A cysteine on the face of a helix lay in the middle of the site studied here, with a largely nonpolar stretch to one side and a glutamate and an arginine to the other. The target was a putative pterin-4-alpha-carbinolamine dehydratase from Actinomycetota, and the binder was a nanobody, numbered sequentially along its chain. Structures and binding outcomes were all computed, and none was tested by experiment.

Target: MSTPEGWREEDDALVREFELASFPAAIAFVSCVAELAERENHHPDIDIRYRRVTVRWTTHSEGGVTERDREMASRTSACEPT

Starting nanobody: QVQLQESGGGLVQAGGSLRLSCAASGTIRGIHFAGWYRQAPGKERELVAGIFSFGITYYADSVKGRFTISRDNAKNTVYLQMNSLKPEDTAVYYCAVYASSEGAPLNLTEYWGQGTQVTVSS

Co-folded model of the target and the binder:
């Protein structure tokens, strides 16, 4: 699948907004994504607006979205609390 | 599976102290937030105190200066020290954590305890 479920391709990046139940939940979500990014040595742009978190994946050295970015986007979605 | 068990509640006179404990069964890994919530009859559940993975603590204004959250990683336990208790602190207290699984993907899960009653008499 070229674009992971819930994500959109915009300006050469995969982008998704997450609305969390609370600010602690939003920060817990970001902390999970940060752990993922450090483990894989591949890092997204993250924007936190209270309970709304926007995550952008791209590979700057390649000038756009790669399969690695698609994998990271899918794994980012797993950090959304269940 | 992770299960949380609260303990340390009870009846106490105003001005007294209690220490709540939240013990996790099993291995907790990747705790991104742990918190104590309370719910009095007819009221919404509220976050009272929290501790983030990076060590920052949060306290509701109503308990700031009186309550202290802490964590003992060796015992997989989160504590709430409650000093200078007031009748308004009467509630069921719940612990909750956001914890990720090991491996790939890192599934983040919200776990809740069953609650412990705290009653503060005047």

At the start, the binder's His32 (CDR1) lay against that cysteine, the target's Cys32. Binder Phe33 (CDR1), Phe52 and Phe54 (CDR2) covered target Pro24 and Ile27, while CDR3 reached across to the target's C-terminal end. Each design added substitutions to the baseline, the best nanobody so far.

With glycine in place of Glu102 and valine in place of Thr109, predicted binding suffered. These CDR3 residues had only grazed the target's Arg39 and Thr82, respectively. No reliable pose emerged, and such faint contacts did not explain why.

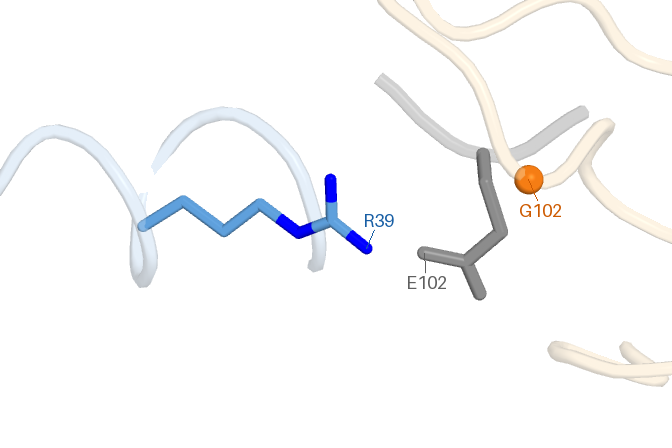
Glycine in place of Glu102 near target Arg39, with the old side chain gray, the new orange and target residues blue. Dashes in these pictures mark polar contacts in a single prediction; the description keeps to bonds found in a majority of the models.

Glycine in place of Ser100 and arginine in place of Glu102 gave much looser predicted binding. Ser100 had brushed target Cys32 and Glu35. The pose became uncertain, perhaps because glycine loosened CDR3 or because a positive charge now faced target Arg39.

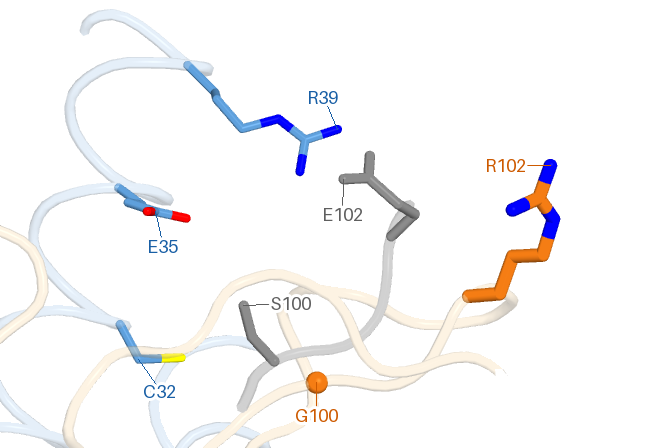
Glycine in place of Ser100 and arginine in place of Glu102, by target Cys32, Glu35 and Arg39.

Carrying tyrosine in place of His32 and proline in place of Glu110, the binder was expected to fall far short of the baseline. The histidine had rested on target Ala28, Ser31 and Cys32 and hydrogen-bonded to Ser31, while Glu110 (CDR3) skimmed target Thr82. A larger ring or a constrained backbone could explain why no dependable pose formed.

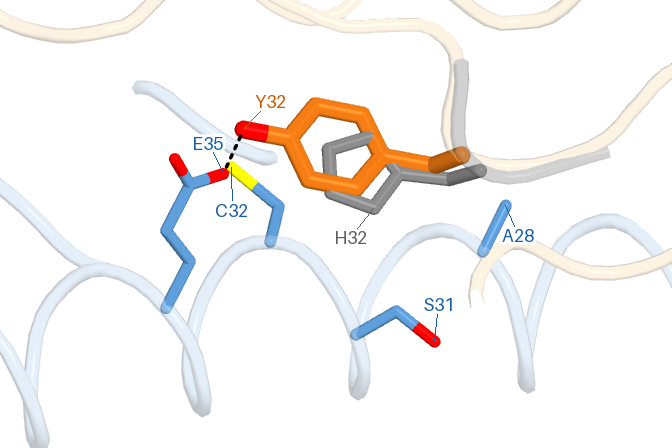
Tyrosine in place of His32, by target Ala28, Ser31, Cys32 and Glu35.

After arginine in place of Gly103 and phenylalanine in place of Leu106, both in CDR3, the binder showed a large gain in predicted affinity. Leucine had lain against target Glu35 and Leu36. Phenylalanine also reached Cys32 and Arg39 and made a backbone hydrogen bond with target Cys79, although binder Pro105 left target Ala78. Arg103 held no lasting contact, so the broader ring seemed the likelier cause, though it was not tested alone. This became the baseline.

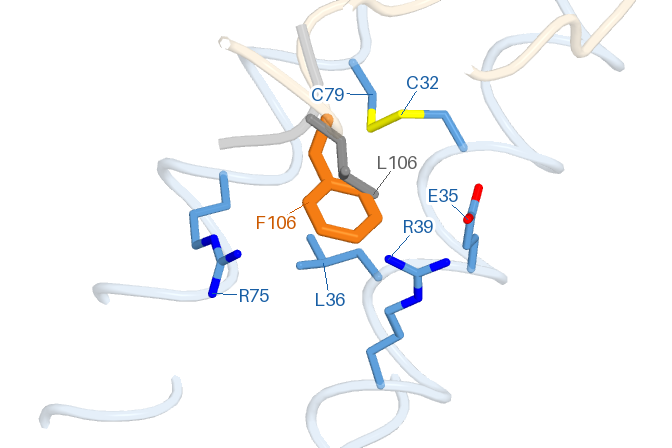
Phenylalanine in place of Leu106, among target Cys32, Glu35, Leu36, Arg39 and Cys79.

With phenylalanine in place of His32 and threonine in place of Tyr98, modelled affinity fell sharply. Phenylalanine could not supply histidine's hydrogen bond to target Ser31, and threonine was probably too short to span target Ala25, Ala28 and Pro81 as the CDR3 tyrosine had. The complex could not be placed with confidence.

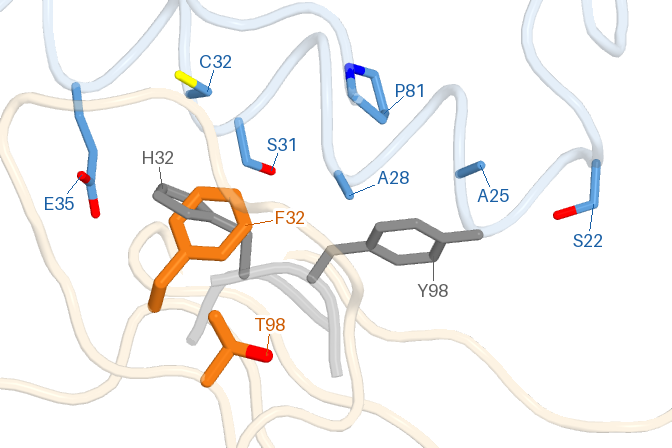
Phenylalanine in place of His32 and threonine in place of Tyr98, by target Ala25, Ala28, Ser31 and Pro81.

For arginine in place of Ser53 and tryptophan in place of Phe106, predicted binding suffered badly. In CDR2, Arg53 traded a hydrogen bond to target Ser31 for a salt bridge with Glu35. Trp106 kept target Glu35, Leu36 and Arg39 but lost Cys32 and the Cys79 backbone bond, and binder Phe54 came off target Ile27. The new charge pair apparently could not offset the poorer fit.

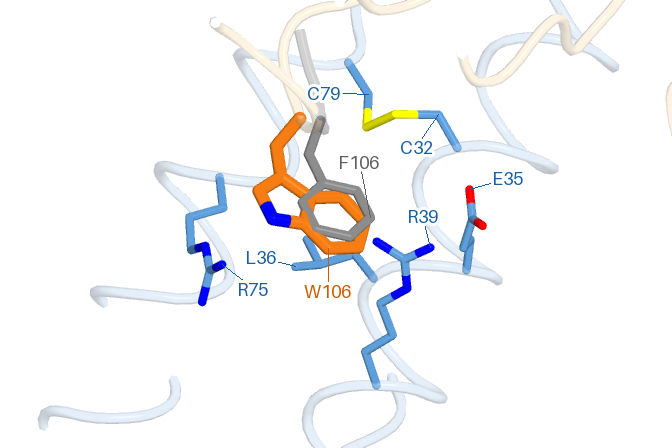
Tryptophan in place of Phe106, among target Cys32, Glu35, Leu36, Arg39 and Cys79.

Tryptophan in place of Phe52 and methionine in place of Phe54 gave looser predicted binding. Trp52 still covered target Pro24 and Ile27 and added a hydrogen bond to the Pro24 backbone, but Met54 only skimmed Ile27. Losing a flat ring against that branched side chain may have cost more than the bond returned.

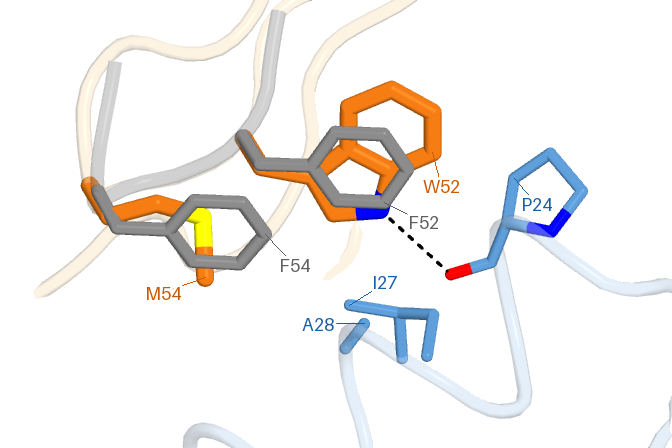
Tryptophan in place of Phe52 and methionine in place of Phe54, by target Pro24 and Ile27.

With tryptophan in place of Phe106 and asparagine in place of Leu108, the binder was predicted to trail the baseline by far. Leu108 had nestled among target Ala28, Cys32, Cys79 and Pro81, its backbone hydrogen-bonded to those of Ala78 and Thr82. A polar amide probably suited this greasy pocket poorly, and tryptophan may have crowded its own site. No reliable pose remained.

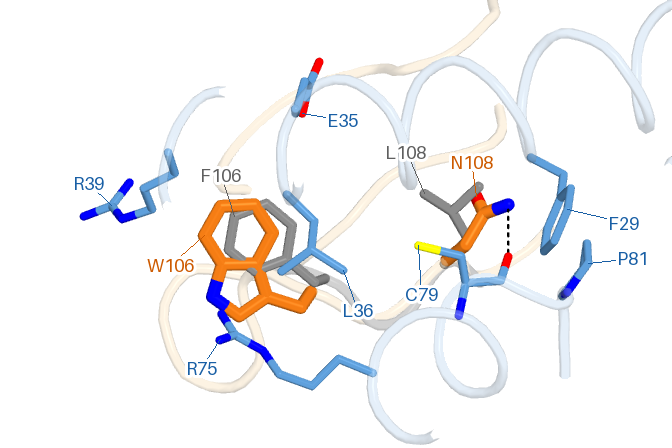
Asparagine in place of Leu108 and tryptophan in place of Phe106, by target Leu36, Arg39, Cys79 and Pro81.

After histidine in place of Phe52 and arginine in place of Tyr98, computed affinity dropped steeply. The old rings had covered nonpolar surface, Phe52 on target Pro24 and Ile27 and Tyr98 on Ala25, Ala28 and Pro81. Polar or charged replacements likely found little to pair with, and the pose was unresolved.

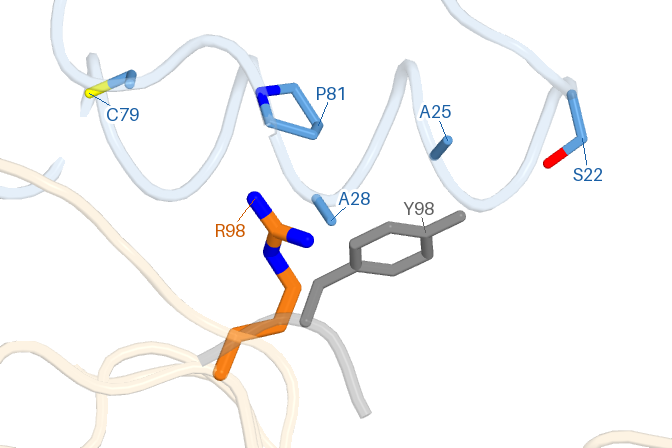
Arginine in place of Tyr98, by target Ala25, Ala28 and Pro81.

With isoleucine in place of Leu108 and aspartate in place of Glu110, predicted affinity fell a long way. Glu110 had by now formed a backbone hydrogen bond with target Thr82. Both substitutions were conservative, yet no trustworthy pose emerged. Isoleucine's earlier branching may have misfitted the pocket, or aspartate may have disturbed the backbone pairing.

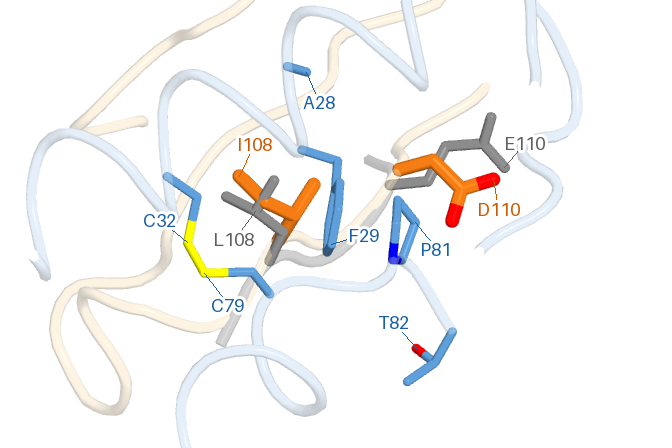
Isoleucine in place of Leu108 and aspartate in place of Glu110, by target Cys32, Cys79, Pro81 and Thr82.

For tyrosine in place of Phe52 and alanine in place of Leu108, modelled binding suffered greatly. Alanine presumably left the pocket between target Ala28 and Cys79 underfilled, while tyrosine brought a hydroxyl to the Pro24 and Ile27 patch. Without a settled pose, their effects could not be separated.

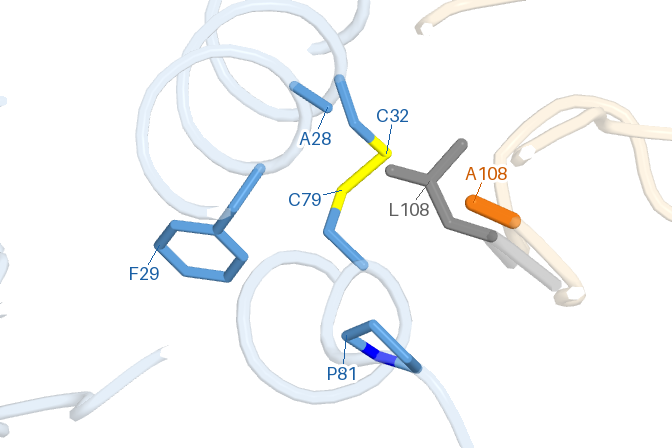
Alanine in place of Leu108, among target Ala28, Cys32, Cys79 and Pro81.

Tyrosine in place of Phe52 and glutamate in place of Tyr98 gave far looser predicted binding, with no dependable pose. Glutamate, like threonine and arginine before it, removed the ring from target Ala25, Ala28 and Pro81. This suggested a need for aromatic cover rather than either charge, although Tyr52 may have contributed.

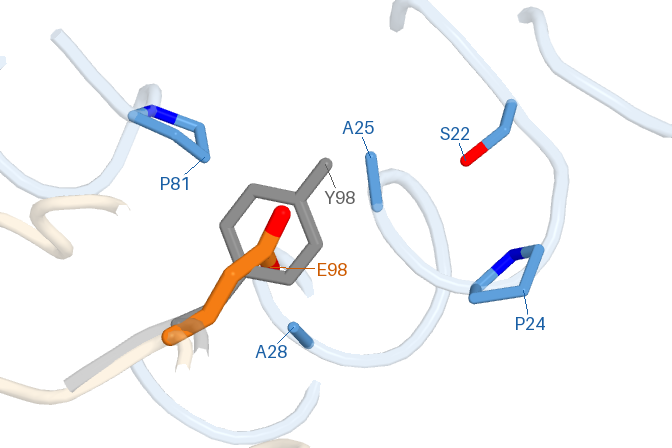
Glutamate in place of Tyr98, laid onto the earlier pose by target Ala25, Ala28 and Pro81.

Given glutamate in place of Arg29 and aspartate in place of Thr109, the binder was expected to do much worse than the baseline. Arg29 (CDR1) had no persistent target contact and Thr109 only brushed target Thr82, so contacts did not account for the loss of a clear pose. The added negative charge may have been unwelcome on an acidic target.

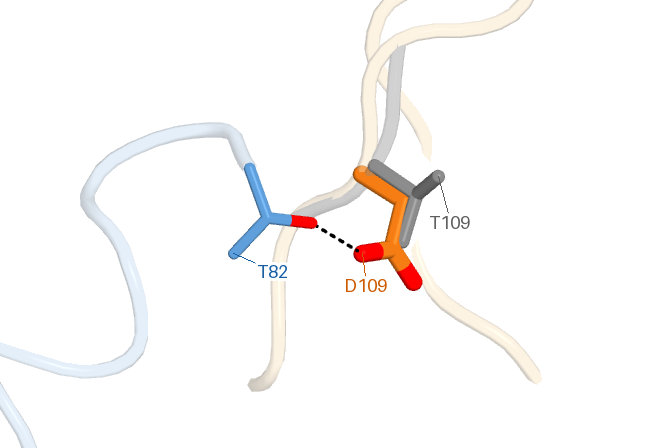
Aspartate in place of Thr109, by target Thr82.

After asparagine in place of Tyr98 and leucine in place of Phe106, the binder showed a large loss in predicted affinity and no assured pose. Both rings were gone, one from target Ala25, Ala28 and Pro81 and the other from around Leu36. Leu106 had supported a pose at the start, so losing Tyr98 probably mattered too.

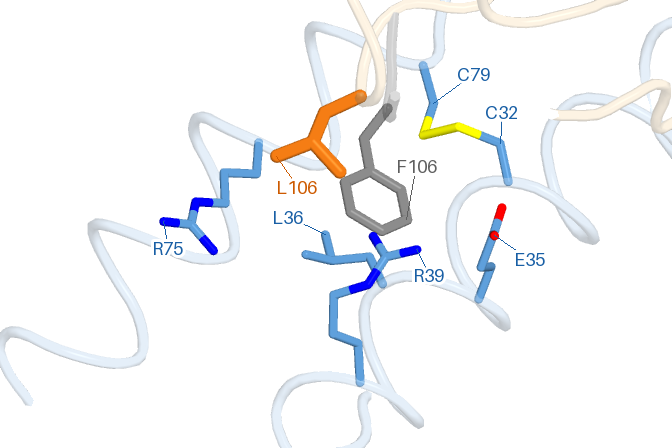
Leucine in place of Phe106, among target Cys32, Glu35, Leu36 and Arg39.

With tyrosine in place of Arg29 and asparagine in place of Leu108, computed affinity fell heavily and the pose was uncertain. Since Arg29 had no stable partner, the simpler explanation was again an amide in the nonpolar pocket by target Cys79 and Pro81.

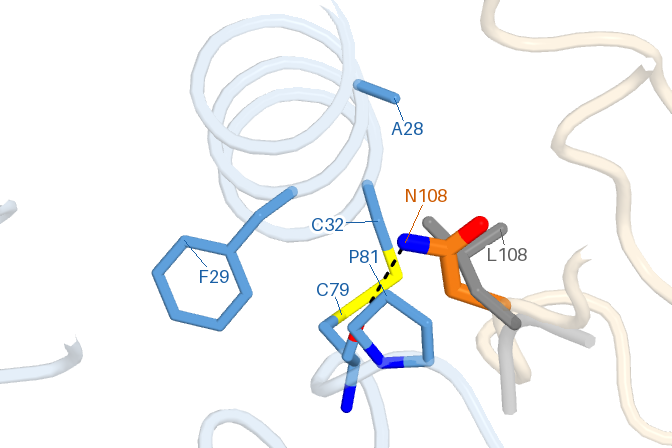
Asparagine in place of Leu108, among target Ala28, Cys32, Cys79 and Pro81.

For glycine in place of Arg103 and glutamine in place of Asn107, predicted binding improved. Neither residue at 103 held on to the target, and both amides at 107 (CDR3) merely grazed target Ala78, so contacts did not explain the gain. Restoring glycine did show that the arginine was dispensable. This design became the baseline.

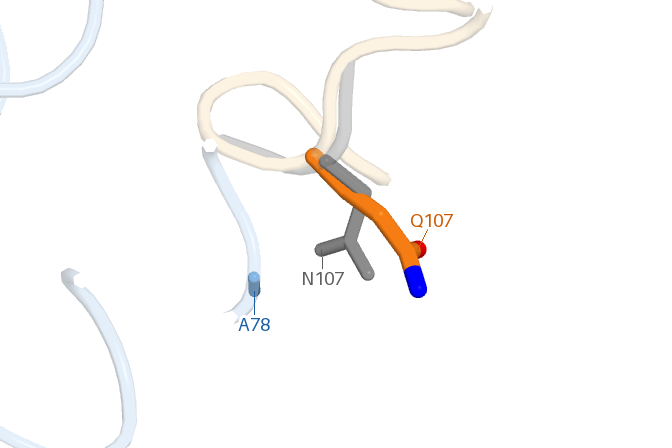
Glutamine in place of Asn107, by target Ala78.

Leucine in place of Phe106 and leucine in place of Gln107 gave far looser predicted binding. The ring spanning target Cys32, Glu35, Leu36 and Arg39 was removed, and no reliable pose formed. This sequence differed from the start only at 107, which suggested that a polar residue there mattered despite its faint contact.

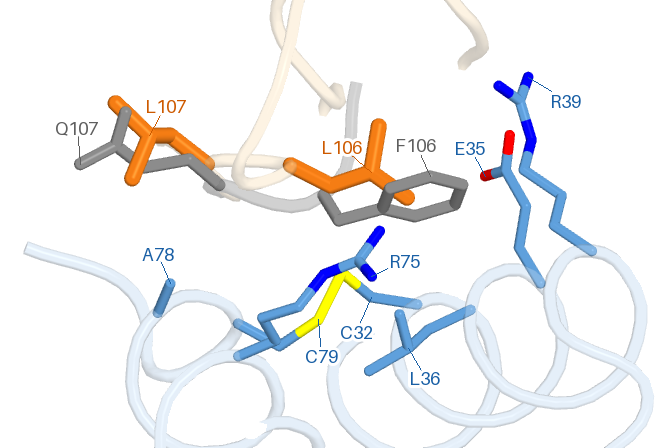
Leucine in place of both Phe106 and Gln107, by target Cys32, Leu36, Arg39 and Ala78.

The best design overall carried phenylalanine in place of Leu106 and glutamine in place of Asn107. It was predicted to bind far better than the starting nanobody, with moderate confidence in its interface.

Final nanobody: QVQLQESGGGLVQAGGSLRLSCAASGTIRGIHFAGWYRQAPGKERELVAGIFSFGITYYADSVKGRFTISRDNAKNTVYLQMNSLKPEDTAVYYCAVYASSEGAPFQLTEYWGQGTQVTVSS

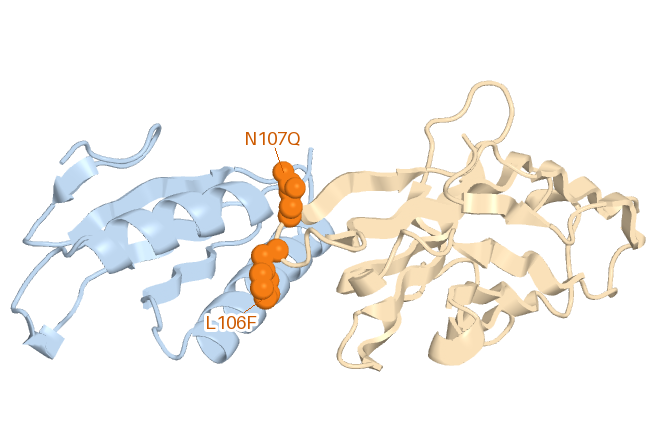
The final complex, with the target pale blue, the binder pale orange and side chains that differ from the start as orange spheres.

The predictions favored close nonpolar packing on this target, supported by a few hydrogen bonds. In CDR3 they favored Phe106 across target Cys32, Glu35, Leu36 and Arg39, Tyr98 over Ala25, Ala28 and Pro81, and Leu108 in the pocket by Cys79. Backbone bonds from binder Leu108 and Glu110 held the target's C-terminal end. Elsewhere they favored binder His32, hydrogen-bonded to target Ser31, and phenylalanines at 33, 52 and 54 over target Pro24 and Ile27.

Because substitutions came in pairs, the cautions were inferences. The predictions argued against smaller or larger side chains at 106, reshaping or adding polarity at 108, removing the ring at 98, and replacing the amide at 107 with leucine. They also gave no support to pursuing an extra salt bridge or hydrogen bond at the expense of packing.